The target was an antibiotic biosynthesis monooxygenase from a Saprospiraceae bacterium.

Target sequence: MIRRIVRMHFLETYVPEFIRLFNERKGHILNFPGCVSLELYQDADTPGVWYTWSSWQSVEDLEHYRQSPFFRDTWKSIKPQFLVPPQAFTLRSENE

Starting minibinder: MPELFIYISWLYTKLFYAAKDTASVGELKDIIFYIIDLLEELKKKADPELARMLEKVIKKNGKKGKEKHSKKSIVALMDEFDDDLNDIANRYI

Co-folded model of the target and the binder:
């Protein structure tokens, strides 16, 4: 099982549109082969900072999603709104 | 350095979107070649796979950037350059 965390920092005024976009697209992401879960969290201290937290059956499944036209279109729409470069982490359990 | 590439890609997107509606063709070309210069420096330090992808993007967009452009054509080129950078970045995001 692979955990994927993406940290994004938006202007606060963009946050409502980002949430709308996430909710609109969450179902399609969950339907990608190997997607186990997908959640959205706000940073407790910084209102413009948001994290997606997803789980995938394999790195190959995650890579297939990241290279998809669907991911490319989503990313193209939100990337101009980042205040700082995004951060991403792909994590394995120590027992996996 | 994947983190430095992600920074350069983000920087390009911010500069392009800030300038595309108001800047001259010459100012837009300056953005293209400034970013290409940063990518050339990164290529010198990058692992072979990243360096190969950078070489391809630099050659393609440098050649097209030197051509004569209208405002419409340079903006279309810059959007394509943004897509090319995103395709590389998507291997690391």
């Amino acid at each position: 099982m692979i955990r994927r965390i993406v940290r994004m920092h938006f202007l606060e005024t963009y946050v409502p549109e980002f949430i709308r976009l996430f909710n609109e697209r969450k179902g399609h992401i969950l339907n990608f082969p190997g997607c186990v879960s997908l959640e959205l969290y706000q940073d407790a201290d910084t209102p413009g900072v948001w994290y997606t937290w997803s789980s995938w059956q394999s790195v190959e499944d995650l890579e297939h999603y990241r290279q998809s036209p669907f991911f490319r279109d989503t990313w193209k729409s939100i990337k101009p709104q980042f205040l700082v470069p995004p951060q991403a982490f792909t994590l394995r359990s120590e027992n996996e | 350095m994947p983190e430095l590439f992600i920074y350069i890609s983000w920087l390009y997107t911010k500069l392009f979107y800030a300038a595309k509606d108001t800047a001259s063709v010459g100012e837009l070309k300056d953005i293209i070649f400034y970013i290409i210069d940063l990518l050339e420096e990164l290529k010198k330090k990058a692992d072979p796979e990243l360096a190969r992808m950078l070489e391809k993007v630099i050659k393609k967009n440098g050649k097209k950037g030197k051509e004569k452009h209208s405002k419409k054509s340079i903006v279309a080129l810059m959007d394509e350059f943004d897509d090319d950078l995103n395709d590389i970045a998507n291997r690391y995001i």

Every structure and outcome here was predicted by computer, and none was measured in an experiment.

## Variant 1: positions 45 and 90

Changing the binder's lysine 45 to glutamate and asparagine 90 to phenylalanine was predicted to improve binding. Asn90, in helix 4, had rested against target Phe71 alone, whereas the larger ring also reached Arg72 and Trp75 on the same target helix. Position 45, in helix 2, made no lasting contact in either form. Fuller coverage of the aromatic patch was the likelier explanation, although neither substitution was tested alone. Both entered the parent sequence.

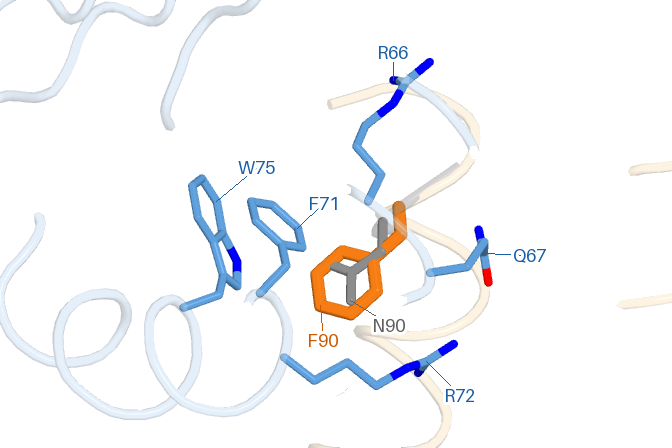
Asparagine 90 to phenylalanine, with the old side chain in gray, the new one in orange and target Phe71, Arg72 and Trp75 in blue. In every panel, a dashed line is a polar contact in that particular model; some don't hold up in repeat predictions, and the text doesn't count them.

## Variant 2: position 86

Substituting asparagine 86 to tyrosine was predicted to impair binding. The tyrosine lay against target Arg72, Trp75 and Lys79, but gave up the asparagine's hydrogen bond from helix 4 to Lys79. In helix 1, binder Ser9 also lost its bonding to that lysine, and Ile6 left target Pro86. The added bulk apparently did not make up for the disrupted polar contacts, and Asn86 stayed.

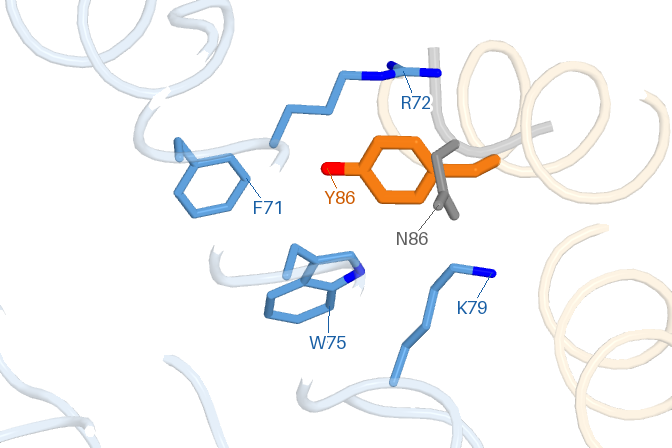
Asparagine 86 to tyrosine beside target Arg72, Trp75 and Lys79.

## Variant 3: positions 13, 14, 87 and 90

Threonine 13 to valine, lysine 14 to histidine, aspartate 87 to alanine and phenylalanine 90 to aspartate were together predicted to impair binding severely. The complex could not be modelled reliably. In the parent, the two helix 1 residues had hydrogen-bonded to target Lys79 and the backbone of Pro80 and Phe82, Asp87 had paired with target Arg72, and Phe90 had covered the aromatic patch. No single substitution could be blamed, and all were dropped.

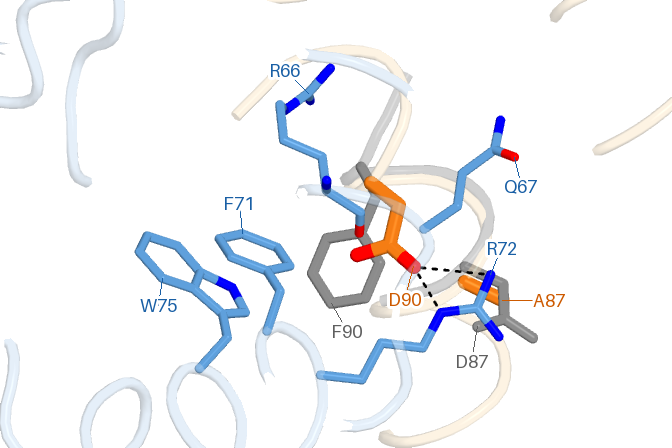
Phenylalanine 90 to aspartate and aspartate 87 to alanine near target Phe71, Arg72 and Trp75.

## Variant 4: position 89

With alanine 89 changed to glutamate, binding was predicted to improve. The alanine in helix 4 had made no persistent contact. Glutamate lay against target Trp75, hydrogen-bonded to it and formed a salt bridge with target Lys79, while binder Asp82 lost its own bridge to that lysine. A carboxylate able to serve both the indole and the amine seemed well suited to this spot, and Glu89 joined the parent sequence.

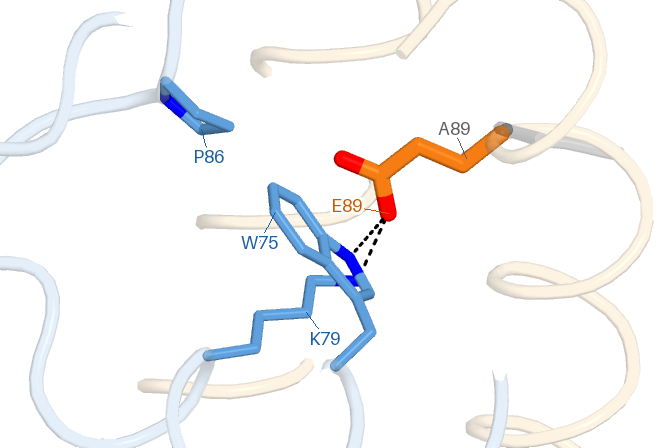
Alanine 89 to glutamate beside target Trp75 and Lys79.

## Variant 5: positions 17 and 90

Tyrosine 17 to histidine, paired with phenylalanine 90 to valine, was predicted to impair binding. His17 in helix 1 still rested on target Pro80. Val90 kept target Phe71 but lost Arg72 and Trp75, along with a backbone hydrogen bond to Arg66. The reduced coverage was a plausible cause, though the histidine may have contributed. Neither was retained.

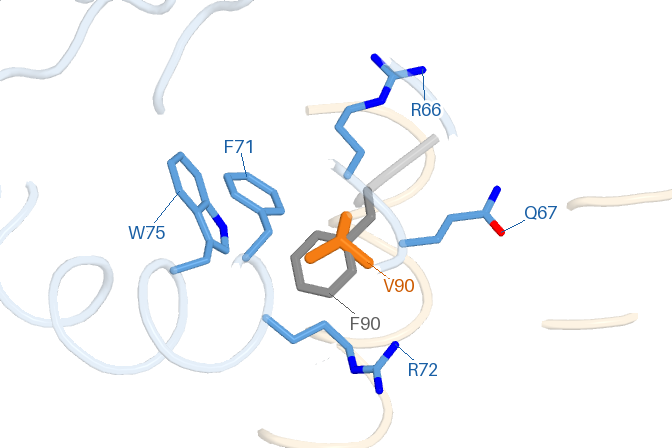
Phenylalanine 90 to valine facing target Phe71, Arg72 and Trp75.

## Variant 6: positions 89 and 91

Changing glutamate 89 to aspartate and arginine 91 to asparagine was predicted to leave binding essentially unchanged. The shorter acid no longer lay against target Trp75, but preserved the hydrogen bond to it and the salt bridge to Lys79. Asn91 lost a backbone hydrogen bond to target Arg66. The carboxylate at 89 thus appeared to matter more than its reach. The parent sequence stood.

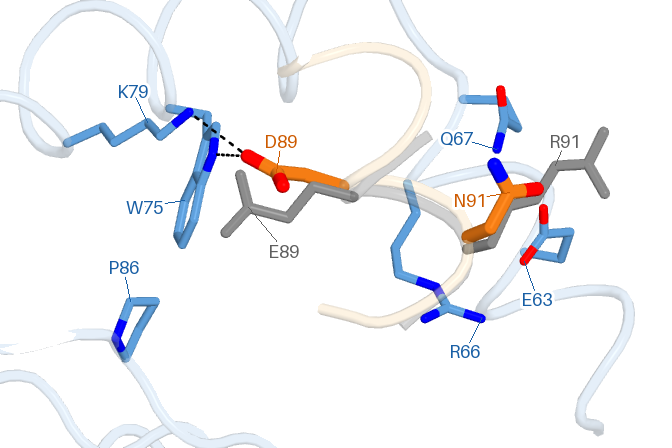
Glutamate 89 to aspartate and arginine 91 to asparagine near target Arg66, Trp75 and Lys79.

## Variant 7: positions 6, 7, 9 and 14

A large impairment of binding was predicted for isoleucine 6 to arginine, tyrosine 7 to glutamine, serine 9 to isoleucine and lysine 14 to arginine, all in helix 1. No dependable placement of the binder emerged. Ile6 and Tyr7 had covered target Pro86 and Pro85, Ser9 had hydrogen-bonded to Lys79, and Lys14 to the target backbone. Polar groups facing prolines and the loss of the serine hydroxyl were both possible causes. The set was discarded.

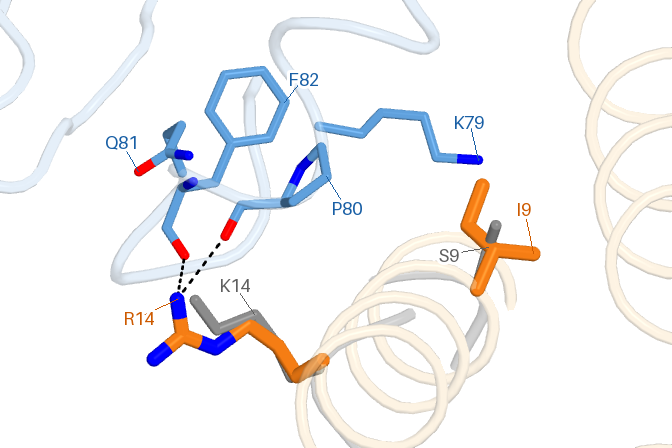
Lysine 14 to arginine and serine 9 to isoleucine near target Lys79, Pro80 and Phe82.

## Variant 8: positions 10, 80, 82 and 87

The combination of tryptophan 10 to phenylalanine, glutamate 80 to alanine, aspartate 82 to glutamate and aspartate 87 to asparagine was predicted to impair binding. Phe10 in helix 1 still covered the target loop from Phe82 to Pro85 but, lacking the indole NH, made no hydrogen bonds to its backbone. Asn87 reduced the salt bridge with target Arg72 to a hydrogen bond, while binder positions 80 and 82 had little or no contact. Either polar loss could have mattered, and nothing was carried forward.

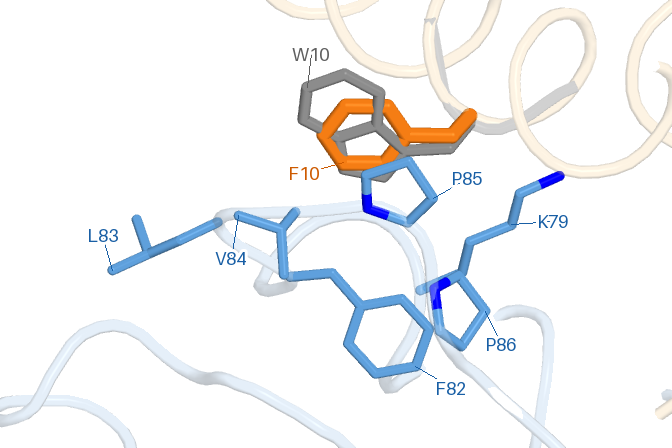
Tryptophan 10 to phenylalanine against target Phe82, Leu83, Val84 and Pro85.

## Variant 9: position 86

On its own, asparagine 86 to glycine was predicted to impair binding greatly. The hydrogen bond to target Lys79 vanished, and a renewed salt bridge from binder Asp82 did not compensate. Tyrosine had lost the same bond, which suggested that it was important; glycine may also have loosened helix 4. The asparagine was kept.

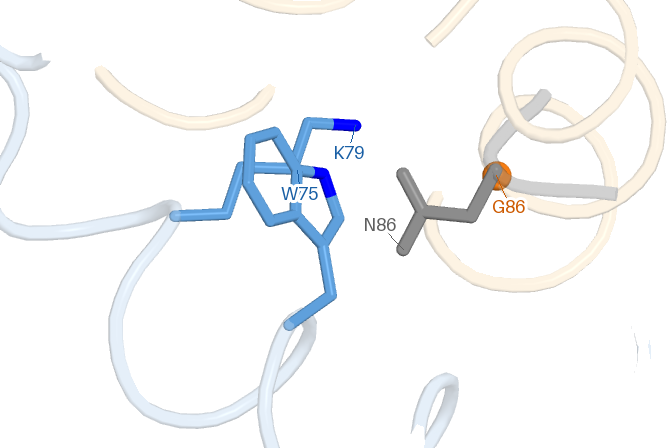
Asparagine 86 to glycine beside target Trp75 and Lys79.

## Variant 10: position 13

Binding was predicted to be strongly impaired by threonine 13 to glutamine. The glutamine still lay against target Lys79 and Pro80 but did not hydrogen-bond to the lysine. Binder Trp10 also lost its packing against target Phe82, and binder Asp79 its salt bridge to target Lys76. Polarity alone was evidently insufficient, perhaps because the site needed a hydroxyl close to the helix. Thr13 remained.

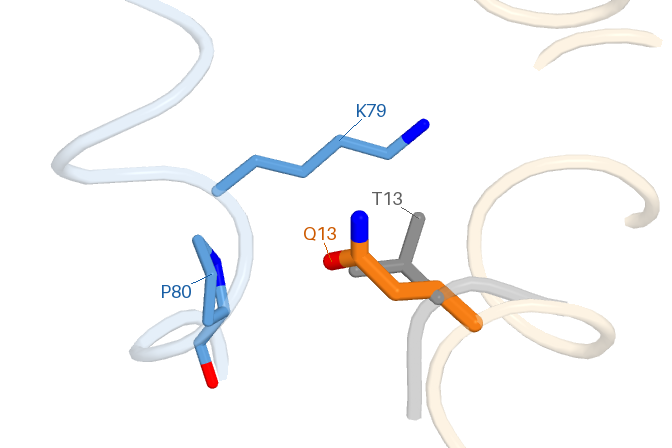
Threonine 13 to glutamine against target Lys79 and Pro80.

## Variant 11: positions 14, 79, 83 and 87

Lysine 14 to tryptophan, aspartate 79 to asparagine, aspartate 83 to histidine and aspartate 87 to glutamate were jointly predicted to impair binding sharply. Trp14 reached target Leu83 but abandoned the hydrogen bonds to the backbone of Pro80 and Phe82. Both salt bridges from helix 4 to target Lys76 disappeared, although Glu87 still paired with Arg72. Those polar losses probably outweighed the new hydrophobic contact, and the variant was set aside.

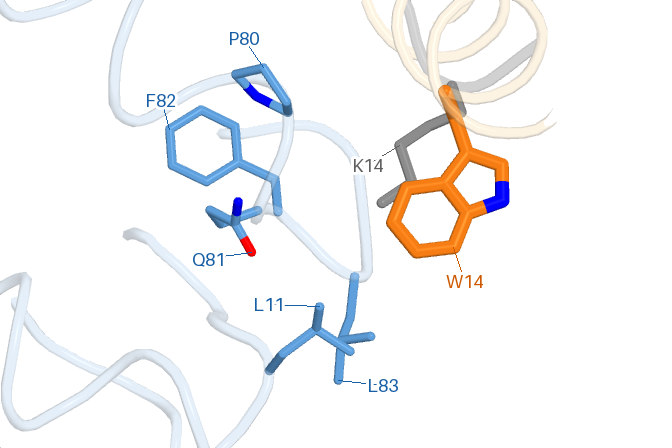
Lysine 14 to tryptophan near target Pro80, Phe82 and Leu83.

## Variant 12: positions 17 and 90

Taken together, tyrosine 17 to glutamine and phenylalanine 90 to aspartate were predicted to impair binding substantially. Gln17 only grazed target Pro80. Asp90 touched target Phe71 and gained a salt bridge to Arg72, but no longer covered Trp75. The extra charge pair seemed a poor exchange for the two rings, whose separate contributions remained unknown. The parent was unchanged.

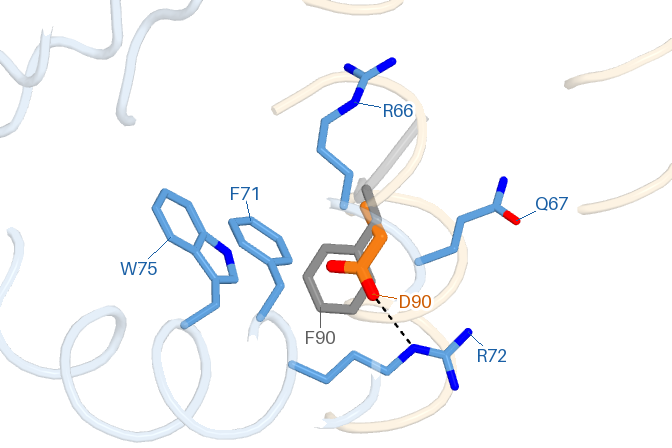
Phenylalanine 90 to aspartate facing target Phe71, Arg72 and Trp75.

## Variant 13: position 13

Threonine 13 to histidine was predicted to impair binding heavily. Like glutamine, histidine stayed against target Lys79 and Pro80 without the hydrogen bond. The same neighbouring contacts of binder Trp10 and Asp79 were lost, and Tyr17 also came off target Pro80. This repeated pattern suggested that a compact, hydrogen-bonding residue helped seat the surrounding interface. Histidine was not adopted.

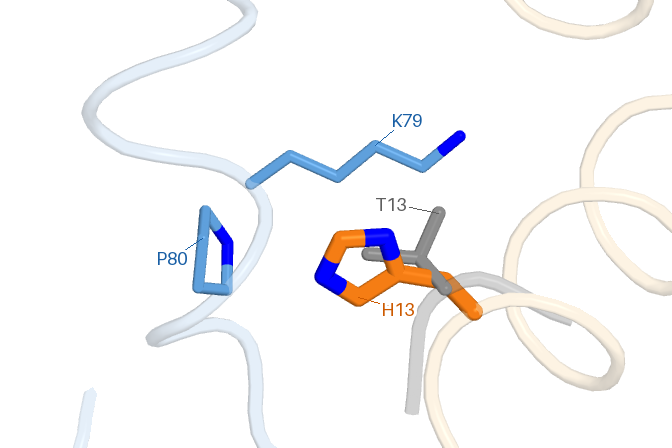
Threonine 13 to histidine against target Lys79 and Pro80.

## Variant 14: positions 86 and 92

For asparagine 86 to aspartate with tyrosine 92 to arginine, binding was predicted to be severely impaired. The modelled arrangement was too uncertain to interpret. Asn86 had hydrogen-bonded to target Lys79, and the backbone of Tyr92 to target Arg4. An acid near the lysine might have seemed compatible, while an arginine near Arg4 could have been repelled, but the effects could not be separated. Both were dropped.

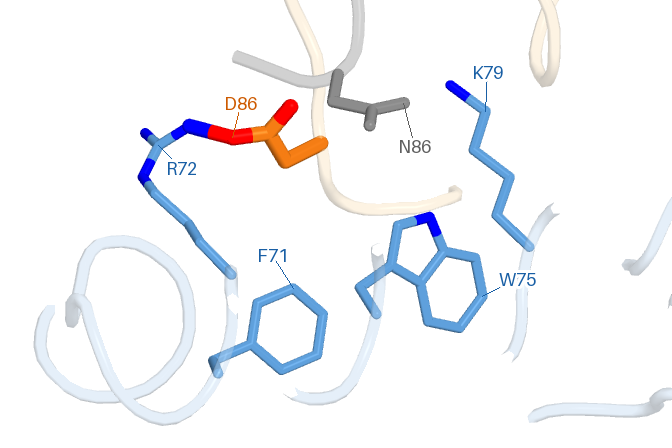
Asparagine 86 to aspartate near target Arg72, Trp75 and Lys79.

## Variant 15: positions 13 and 89

Changing threonine 13 to tryptophan and glutamate 89 to tyrosine was predicted to impair binding by a wide margin. No trustworthy complex resulted. Bulky rings had replaced two polar partners of target Lys79, which plausibly crowded the site and left its charge less well satisfied. The parent sequence kept both original residues.

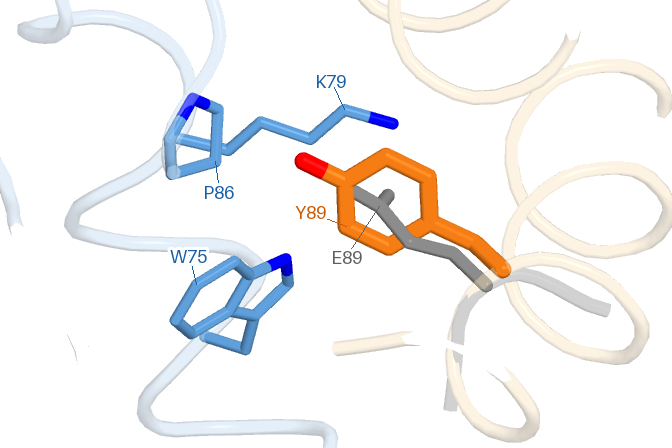
Glutamate 89 to tyrosine near target Trp75 and Lys79.

## Variant 16: positions 6, 83, 90 and 91

Isoleucine 6 to leucine, aspartate 83 to tyrosine, phenylalanine 90 to tyrosine and arginine 91 to glutamine were predicted to impair binding greatly. Leu6 merely brushed target Pro85 and Pro86, and Tyr83 lost the salt bridge to target Lys76. Tyr90 still covered the aromatic patch and hydrogen-bonded to the backbone of target Arg72, while Gln91 kept its backbone bond to Arg66. The contacts pointed toward positions 6 and 83, without clearing the others. None was kept.

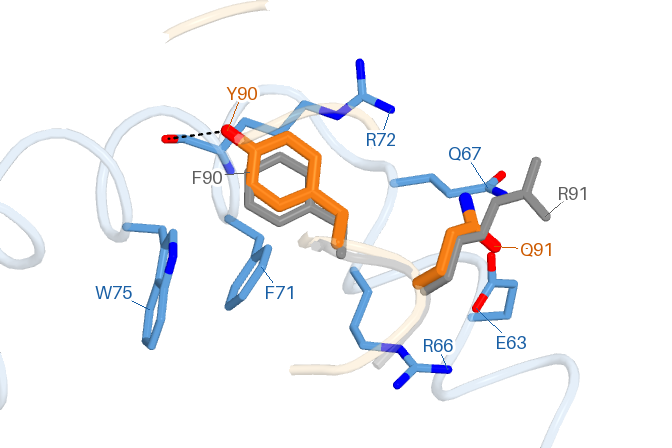
Phenylalanine 90 to tyrosine and arginine 91 to glutamine near target Arg66, Phe71, Arg72 and Trp75.

## Variant 17: positions 4, 41, 54 and 91

Leucine 4 to lysine, glutamate 41 to lysine, leucine 54 to isoleucine and arginine 91 to lysine were together predicted to improve binding. The first three, in helices 1, 2 and 3, made no sustained target contact before or after. Lys91 only skimmed target Glu63 and Arg66, losing the backbone hydrogen bond to the latter. The contacts did not explain the gain. All four passed into the parent sequence.

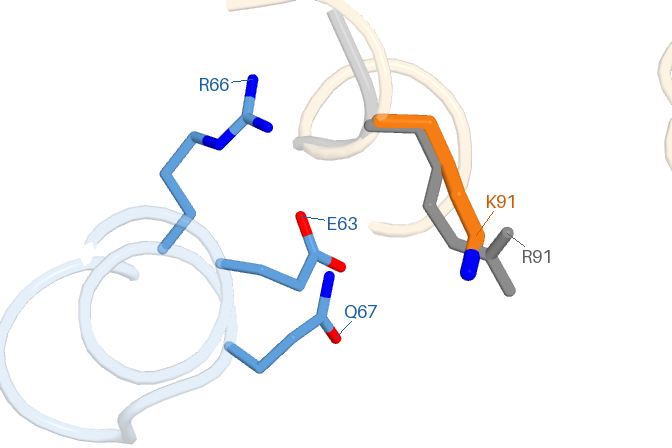
Arginine 91 to lysine near target Glu63, Arg66 and Gln67.

## Variant 18: positions 13, 89, 91 and 92

Impaired binding was predicted for threonine 13 to isoleucine, glutamate 89 to glutamine, lysine 91 to arginine and tyrosine 92 to threonine. Ile13 kept the packing but not the hydrogen bond to target Lys79, and neutral Gln89 lost its bonds to both Trp75 and Lys79. Arg91 sat near the like charge of target Arg72, Thr92 made no stable contact, and binder Ile93 left target Trp75 and Pro86. Any of these could have contributed, and the parent was retained.

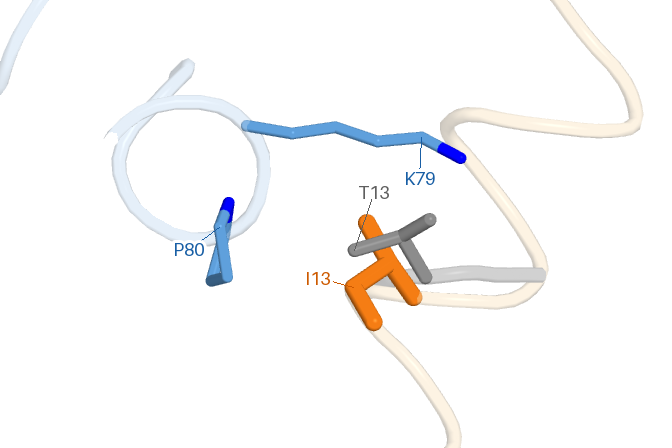
Threonine 13 to isoleucine against target Lys79 and Pro80.

## What the predictions favored

The best design came from variant 17 and carried Lys4, Lys41, Glu45, Ile54, Glu89, Phe90 and Lys91. Its interface was confidently modelled, and it was predicted to bind far better than the starting design.

Final sequence: MPEKFIYISWLYTKLFYAAKDTASVGELKDIIFYIIDLLEKLKKEADPELARMIEKVIKKNGKKGKEKHSKKSIVALMDEFDDDLNDIEFKYI

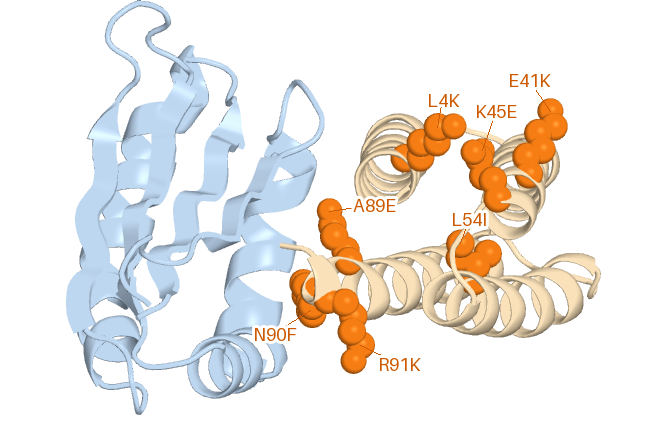
The final complex, with the target in pale blue, the binder in pale orange and side chains that differ from the start as orange spheres.

The predictions favored a set of polar partners around target Lys79: binder Ser9, Thr13, Asn86 and an acid at 89. Single substitutions gave the firmest support to Thr13, Asn86 and Glu89, with aspartate apparently tolerated at 89.

The remaining preferences rested on modelled contacts and combined substitutions. Helix 4 was best served by phenylalanine at 90 over target Phe71, Arg72 and Trp75, with acids at 79 and 83 facing target Lys76 and at 87 facing Arg72. Terminal Ile93 added packing on target Trp75 and Pro86 and backbone bonds to Arg4 and Arg66. On helix 1, Ile6, Tyr7 and Tyr17 supplied nonpolar cover for the target's prolines. Trp10 combined packing on the target loop with hydrogen bonds to its backbone, and Lys14 supplied further backbone bonds.

The changes to avoid, on these predictions, were larger residues at 13, loss of the asparagine at 86, small or charged residues at 90, and removal of the acids facing the target's basic helix. Variants that gave up these hydrogen bonds and salt bridges for bulkier side chains were consistently disfavored.